# Fitting a nanobody to the helices of a DUF721 protein

A tyrosine on a helix, with an arginine right beside it, marks this site on a DUF721 domain-containing protein from a Gemmatimonadota bacterium. The binder is a 120-residue nanobody. Every structure and every change in binding here comes from prediction, not measurement.

Target: MGDVLSRFLNRSGLAAKVEAASVVPEWPRLVGPQIAAVTEPIRVSDGTLFVAVNTSAWIMELNLMKGELMRYLNAGKRAGRIEQIVFVMRS

Starting nanobody: QVQLQESGGGSVQAGGSLRLSCVASGSLSSTNTTDWYRQAPGKQRELVAGILSLGFTKYGDFVKGRFTISRDNAKNTVYLQMDSLKPEDTAVYYCAASEFIGGKEIDEYWGHGTQVTVSS

The two are predicted to dock like this:
């Protein structure tokens, strides 16, 4: 059962989508407590991670740090990589 | 061209402490990260700690509060204070720095590593 399911997931590209989505629950570990405290990951869609942010000032700072953050999000991954981060204001 | 030099490694008994230093020999861009990695023989390299451009920090899960990364910009130095050391922490520790412009990584630098050995 597990071997057949794993092969299907890999052939359909679903394993990569599952891996990419795993950054949402892992966000605090991947970016550290200070960034996690002012952000909330929402979802991953087509390689883009959407993150809610408390203030526009934080959005400006985090946008300058996108490369740094993506480096940590993608470390050690060959599939399921995050291609872009979009920061949005928390409603 | 930036060169990184680690120091502060050595041998210590379990429960002891070491402070690693990573000195940069040139100027890094204002947007940079400096990380400590480690690699034991036959194991994959793993992130120990990282310090980001605004001074934010992150740690590998195995650190569990035992290590602290810090930066002294006046000395172009990043430190890793390692407390409550365990034999499992035995590894070569590497300093690495990445520079960013416009949110994209443009350069990456690695030191040669410093050995940390923790005996029981």
């Amino acid at each position: 059962m597990g071997d057949v399911l794993s092969r299907f997931l890999n052939r359909s590209g679903l394993a990569a989508k599952v891996e990419a989505a795993s950054v949402v629950p892992e966000w605090p570990r991947l970016v550290g407590p200070q960034i996690a405290a002012v952000t909330e990951p929402i979802r991953v869609s087509d390689g883009t991670l959407f993150v809610a942010v408390n203030t526009s000032a934080w959005i400006m700072e985090l946008n300058l740090m996108k490369g740094e953050l993506m480096r940590y999000l993608n470390a050690g991954k060959r599939a399921g990589r995050i291609e872009q981060i979009v920061f949005v204001m928390r409603s | 061209q930036v060169q990184l030099q680690e120091s502060g490694g050595g041998s210590v008994q379990a429960g002891g402490s070491l402070r690693l230093s990573c000195v940069a020999s040139g100027s890094l861009s204002s947007t940079n990260t400096t990380d400590w990695y480690r690699q034991a023989p036959g194991k994959q390299r793993e992130l120990v700690a990282g310090i980001l451009s605004l001074g934010f920090t992150k740690y590998g899960d195995f650190v569990k509060g035992r290590f602290t990364i810090s930066r002294d910009n006046a000395k172009n130095t990043v430190y890793l204070q390692m407390d409550s050391l365990k034999p499992e922490d035995t590894a070569v520790y590497y300093c690495a720095a990445s520079e960013f412009i416009g949110g994209k990584e443009i350069d990456e630098y690695w030191g040669h590593g410093t050995q940390v050995t923790v005996s029981s």

Residues are numbered sequentially along each chain, without an antibody numbering scheme. All substitutions are in the binder, and each trial is built on and compared with the best design so far.

## CDR2 and the target's R71 and Y72

What do F56T and K58Q do? The binder's F56 lies against target Q34, I35, W58 and M65, while its K58 touches target L30, V31 and Y72 and hydrogen-bonds to the L30 backbone. The variant is expected to be a much weaker binder and has no reliable placement. Threonine probably covers too little of that largely hydrophobic patch, though either substitution could be responsible.

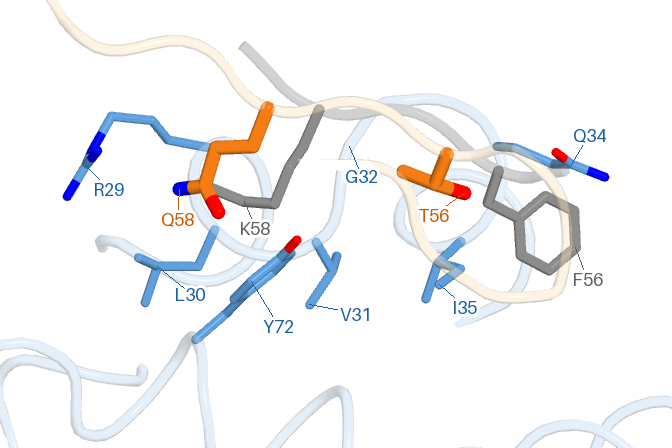
K58Q and F56T near target L30, V31, Q34, I35 and Y72, with old side chains gray, new ones orange and target residues blue. Each close-up shows one of several predicted models, with close polar atoms joined by dashes; the text follows the consensus of the predictions, so the two can differ.

How about D35K with T57V? The binder's D35 forms a salt bridge with target R71 and a hydrogen bond with Y72, and its T57 hydrogen-bonds to target Q34. Much weaker binding is expected, with no dependable pose. Lysine would put a positive charge beside the arginine, and valine lacks threonine's hydroxyl.

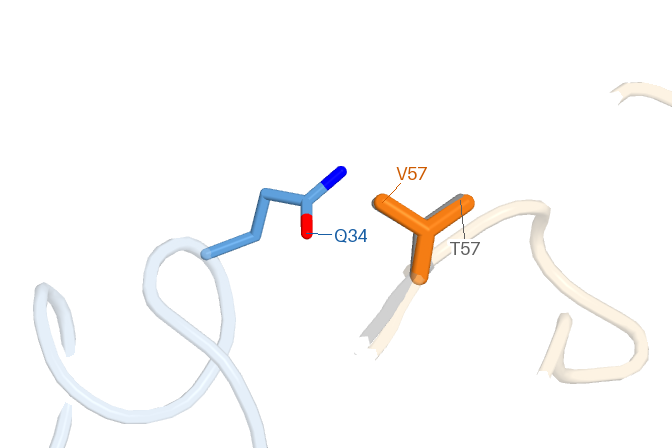
T57V beside target Q34, with the variant laid onto the earlier pose.

What follows from G50P and T57I? The binder's G50 grazes target Y72, and T57 bonds to target Q34 through backbone and side chain. This is expected to be a far weaker binder, and its position is uncertain. Proline may distort the strand entering CDR2, while isoleucine also removes the hydroxyl.

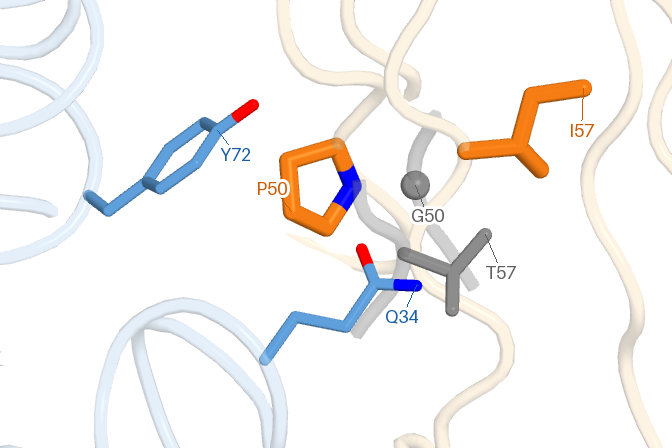
T57I and G50P with target Q34 and Y72.

And S53Y with F100L? The binder's S53 hydrogen-bonds to target E68, and F100 rests on target G67, E68 and R71. The prediction is a much weaker binder with no settled pose. Tyrosine may be too bulky for serine's place, and leucine offers less flat surface than phenylalanine.

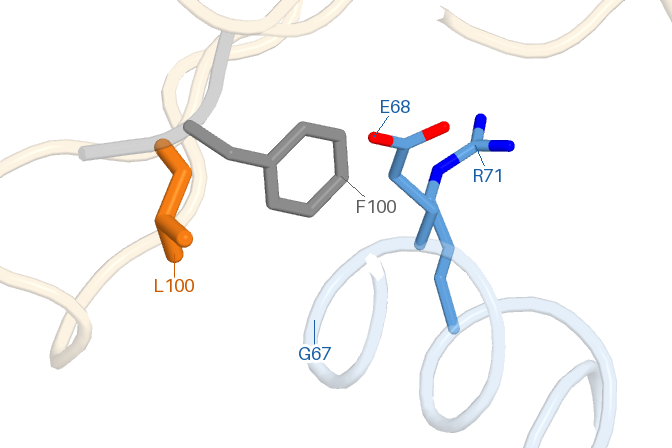
F100L near target G67, E68 and R71, with the variant laid onto the earlier pose.

## The margins of the binding loops

What happens with L54A and S98N? The binder's L54 leans on target E61, and S98 touches and hydrogen-bonds to target R71. Together they are expected to make a stronger binder, and both are carried forward. A54 only brushes target E61 and M65, while N98 keeps the bond to R71. Elsewhere, binder L52, G103 and E108 lose interactions with target M65, G67 and R71, respectively, so the contacts do not explain the gain.

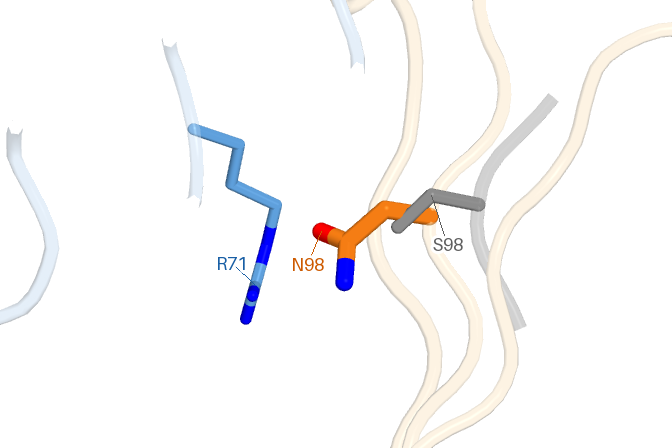
S98N beside target R71.

Do T34S, E99A and D107G matter? None of these binder residues has a steady contact with the target. Stronger binding is expected, and all three join the best design so far. S34 just reaches target Y72, and the other two stay out of contact. Loop shape or the removal of two negative charges might contribute, but the interface gives no clear reason.

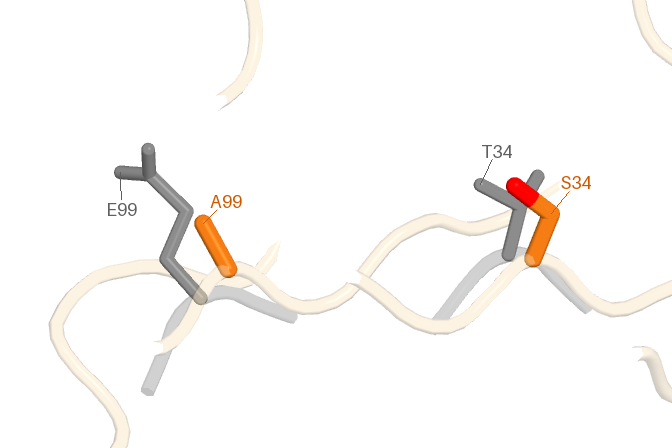
T34S and E99A, with no target residue close enough to draw.

## The hydrophobic patch and the tyrosine ring

What comes of A54W and F56Y? The binder's A54 skims target E61 and M65, and F56 covers the patch around target I35. The pair is expected to give a weaker binder. The pose shifts: W54 lies on target I35, M65, E68 and L69, while Y56 moves to target V31, G32 and P33 and bonds to the R29 backbone. Binder G103 regains its bond to target G67, but D35 and F100 lose packing against target Y72 and R71. Tryptophan may displace its neighbour from the patch.

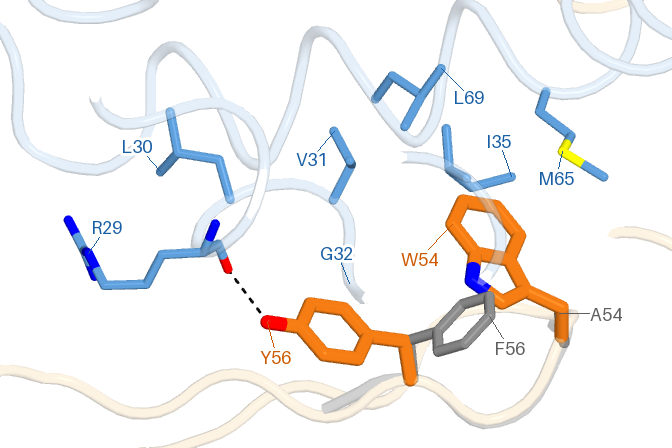
F56Y and A54W near target R29, V31, I35, M65 and L69, with the old binder laid onto the new pose.

How do L52K and K58L fare? The binder's L52 and K58 both touch target Y72, and K58 also reaches target L30 and V31. A far weaker binder is expected. K52 bonds to the target's V31 backbone and lies among its I35, L69 and Y72, while L58 keeps only Y72. Burying a charge in such hydrophobic surroundings is a plausible cost.

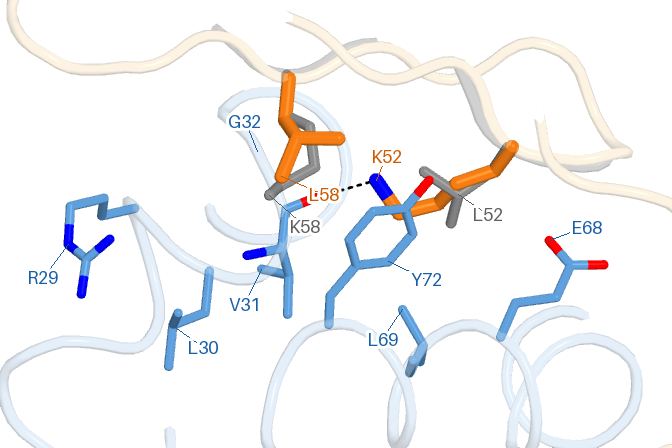
L52K and K58L near target L30, V31, L69 and Y72.

What if K58L comes with A54L and N98S, which restore two starting residues? The binder's K58 bonds to the target's L30 backbone, A54 lightly meets target E61 and M65, and N98 bonds to target R71. This combination is expected to be a weaker binder. L54 touches target M65, L58 touches V31 and Y72, and S98 still bonds to R71. Binder L47 gains contact with target Y72, and binder E105 and E108 form salt bridges with R71. These additions leave the decline unexplained, though undoing the earlier favourable pair may contribute.

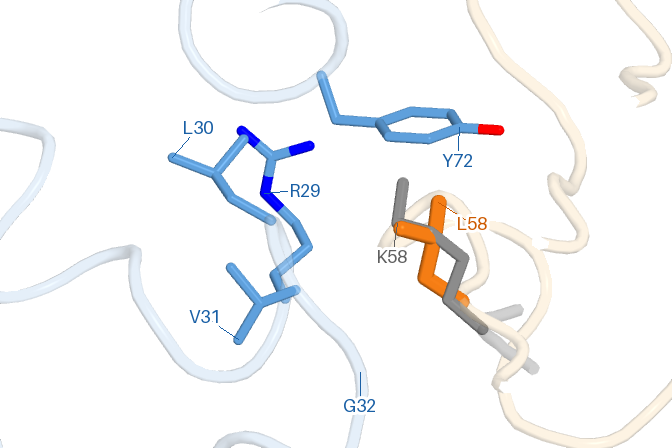
K58L near target L30, V31 and Y72.

What is the effect of D35S and I51L? The binder's D35 engages both target R71 and Y72, whereas I51 hardly reaches Y72. Binding is expected to be much weaker, and no trustworthy pose emerges. Serine cannot form the salt bridge. Both replacements of D35 accompany large losses, suggesting that its charge matters, although neither is tested alone.

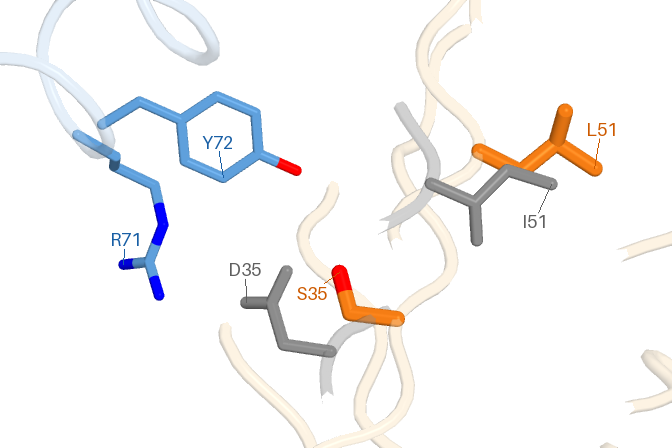
D35S and I51L with target R71 and Y72.

Where do L52D and F56Y lead? The binder's L52 sits against target Y72, and F56 against target Q34, I35, W58 and M65. The result is expected to be a far weaker binder, with no clear placement. Both substitutions bring polar groups to mostly nonpolar contacts, where shedding water is probably costly.

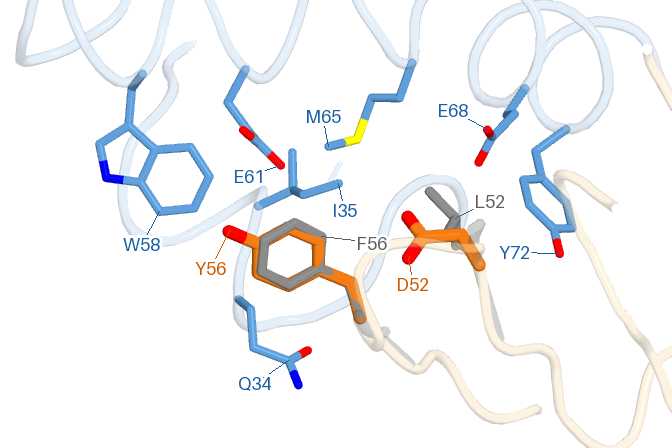
F56Y and L52D near target I35, W58, M65 and Y72, with the variant laid onto the earlier pose.

What about isoleucine at both positions, A54I and F56I? The binder's A54 is at the edge of target E61 and M65, next to the patch under F56. Much weaker binding is expected. I54 touches target W58, E61 and M65, while I56 keeps Q34, I35 and W58 but loses M65. Binder L52 picks up target M65, and D35 stops packing against Y72. Branched side chains may fit this surface less well than alanine beside a flat ring.

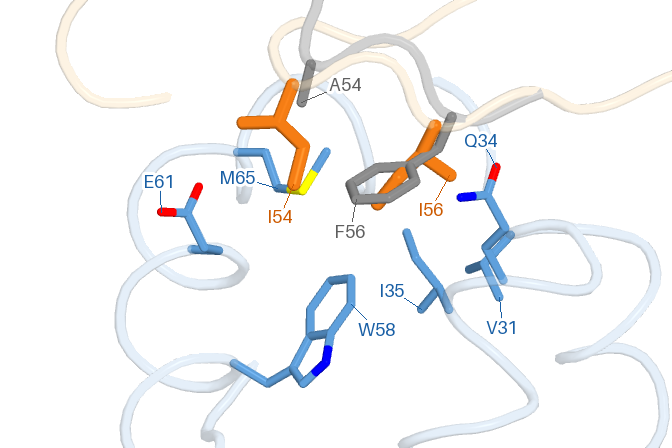
F56I and A54I near target Q34, I35, W58, E61 and M65.

## Along the helix bearing E68

How does T33D combine with K58L and N98S? The binder's T33 touches target E68, K58 contacts target L30, V31 and Y72, and N98 bonds to target R71. The variant is expected to be a much weaker binder and cannot be placed with confidence. Aspartate could repel E68, but the other two substitutions also occur together in an earlier decline.

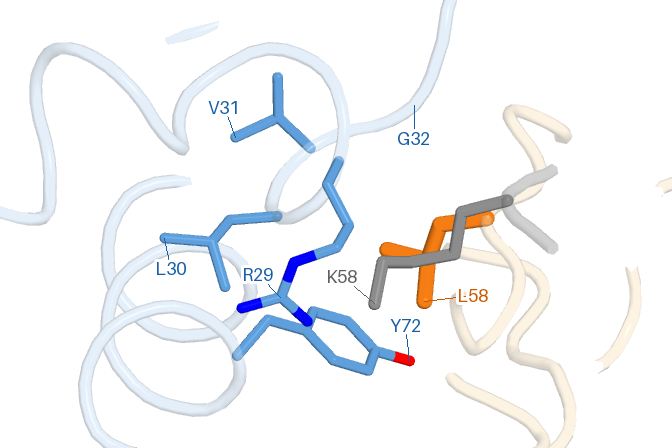
K58L beside target L30, V31 and Y72.

And T33D with A54L and I101A? The binder's T33 rests on target E68, A54 grazes target E61 and M65, and I101 makes no steady contact. A far weaker binder is again expected. D33 forms a salt bridge with target R71 but sits close to the negative E68. L54 touches target M65, binder L52 gains M65 and E68, and A101 remains out of contact. Repulsion from E68 would fit both T33D trials.

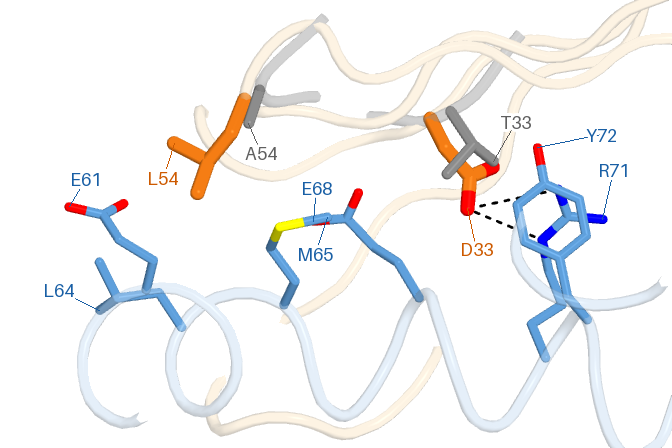
T33D and A54L near target M65, E68, R71 and Y72.

What does K58L do alongside N32Y? The binder's K58 bonds to the target's L30 backbone and touches V31 and Y72, while N32 has no steady partner. This design is expected to be a stronger binder and becomes the best design so far. L58 gives up target L30 but stays on V31 and Y72, a natural setting for leucine. Y32 makes no steady contact. Since K58L also appears in three declines, its own contribution remains uncertain.

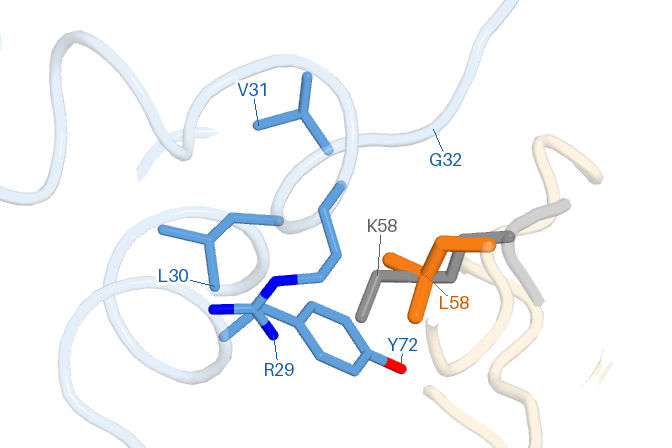
K58L with target L30, V31 and Y72.

What do T31Q and G103N change? The binder's T31 only brushes target E68, and G103 only brushes target G67. Stronger binding is expected, and both are kept. Q31 hydrogen-bonds to target E68 and the L64 backbone. N103 lies against target K66 and G67 and bonds to the backbone of N63, K66 and G67. The longer amide side chains appear to reach polar groups that their predecessors cannot.

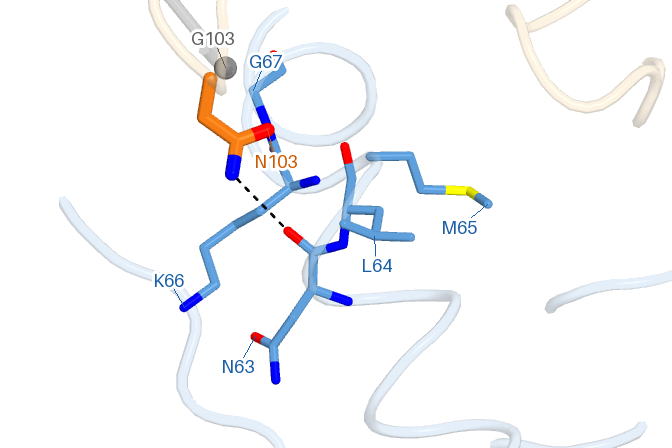
G103N beside target N63, K66 and G67.

How do T33N and N103S compare? The binder's T33 touches target E68 and Y72, and N103 makes those backbone bonds. They are expected to yield a weaker binder. N33 trades its packing for a hydrogen bond to target Y72, and S103 just skims target K66 and G67. Serine, like glycine, seems too short to make asparagine's bonds, though T33N may share the cost.

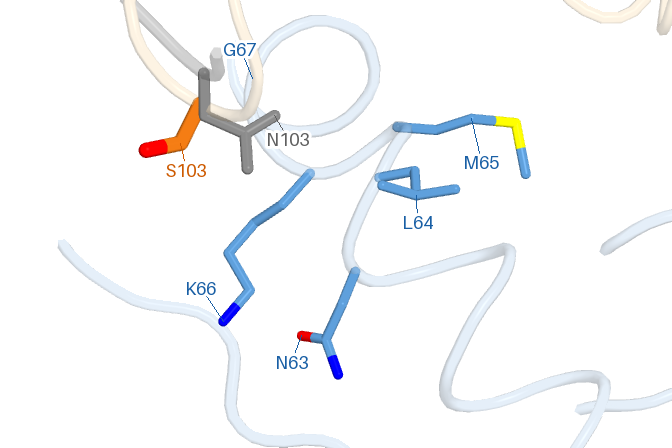
N103S beside target N63, K66 and G67.

What happens with F56D and F100H? The binder's F56 covers target Q34, I35, W58 and M65, and F100 lies over target G67 and E68. The expectation is a much weaker binder with no credible pose. Aspartate likely suits the hydrophobic patch poorly, and histidine makes the other contact more polar.

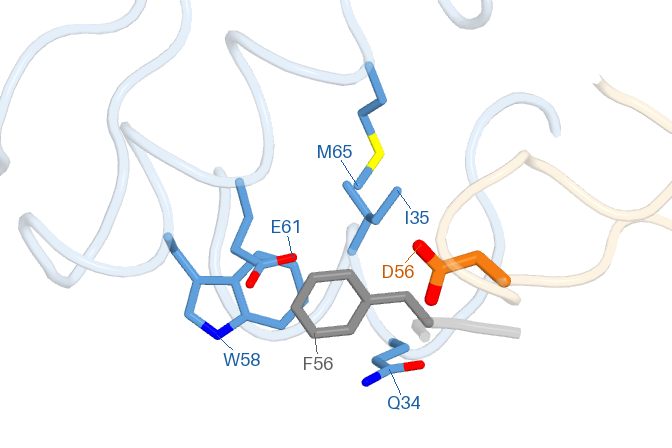
F56D near target Q34, I35, W58 and M65.

## What this target wants

The overall best design carries T31Q, N32Y, T34S, L54A, K58L, S98N, E99A, G103N and D107G. It is expected to be a much stronger binder than the start, and its interface is modelled with confidence.

Final nanobody: QVQLQESGGGSVQAGGSLRLSCVASGSLSSQYTSDWYRQAPGKQRELVAGILSAGFTLYGDFVKGRFTISRDNAKNTVYLQMDSLKPEDTAVYYCAANAFIGNKEIGEYWGHGTQVTVSS

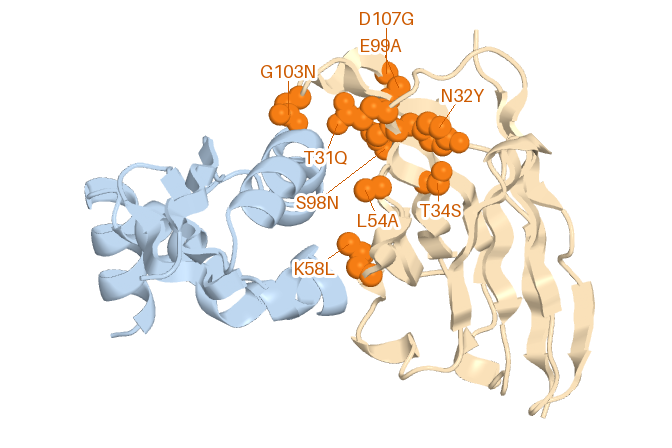
The final complex, with the target pale blue, the binder pale orange and side chains that differ from the start as orange spheres.

Because substitutions come in groups, preferences at single positions are inferences. The predictions favor surrounding target Y72 with binder T33, L47, L52 and L58, while binder D35 bonds to both Y72 and R71. Binder Y37 and N98 give R71 further hydrogen bonds. They favor phenylalanine at binder 56 for the patch around target I35, W58 and M65, with a small residue at 54, and another phenylalanine at 100 over target G67 and E68. Along that helix, they favor serine at binder 53 for E68, and amides at 31 and 103 that reach the target's backbone.

The predictions disfavor charge at binder 52, an acid at 33 beside target E68, and losing the acid at 35. They also count against replacing either phenylalanine, enlarging 53 or 54, proline at 50 and nonpolar residues at 57.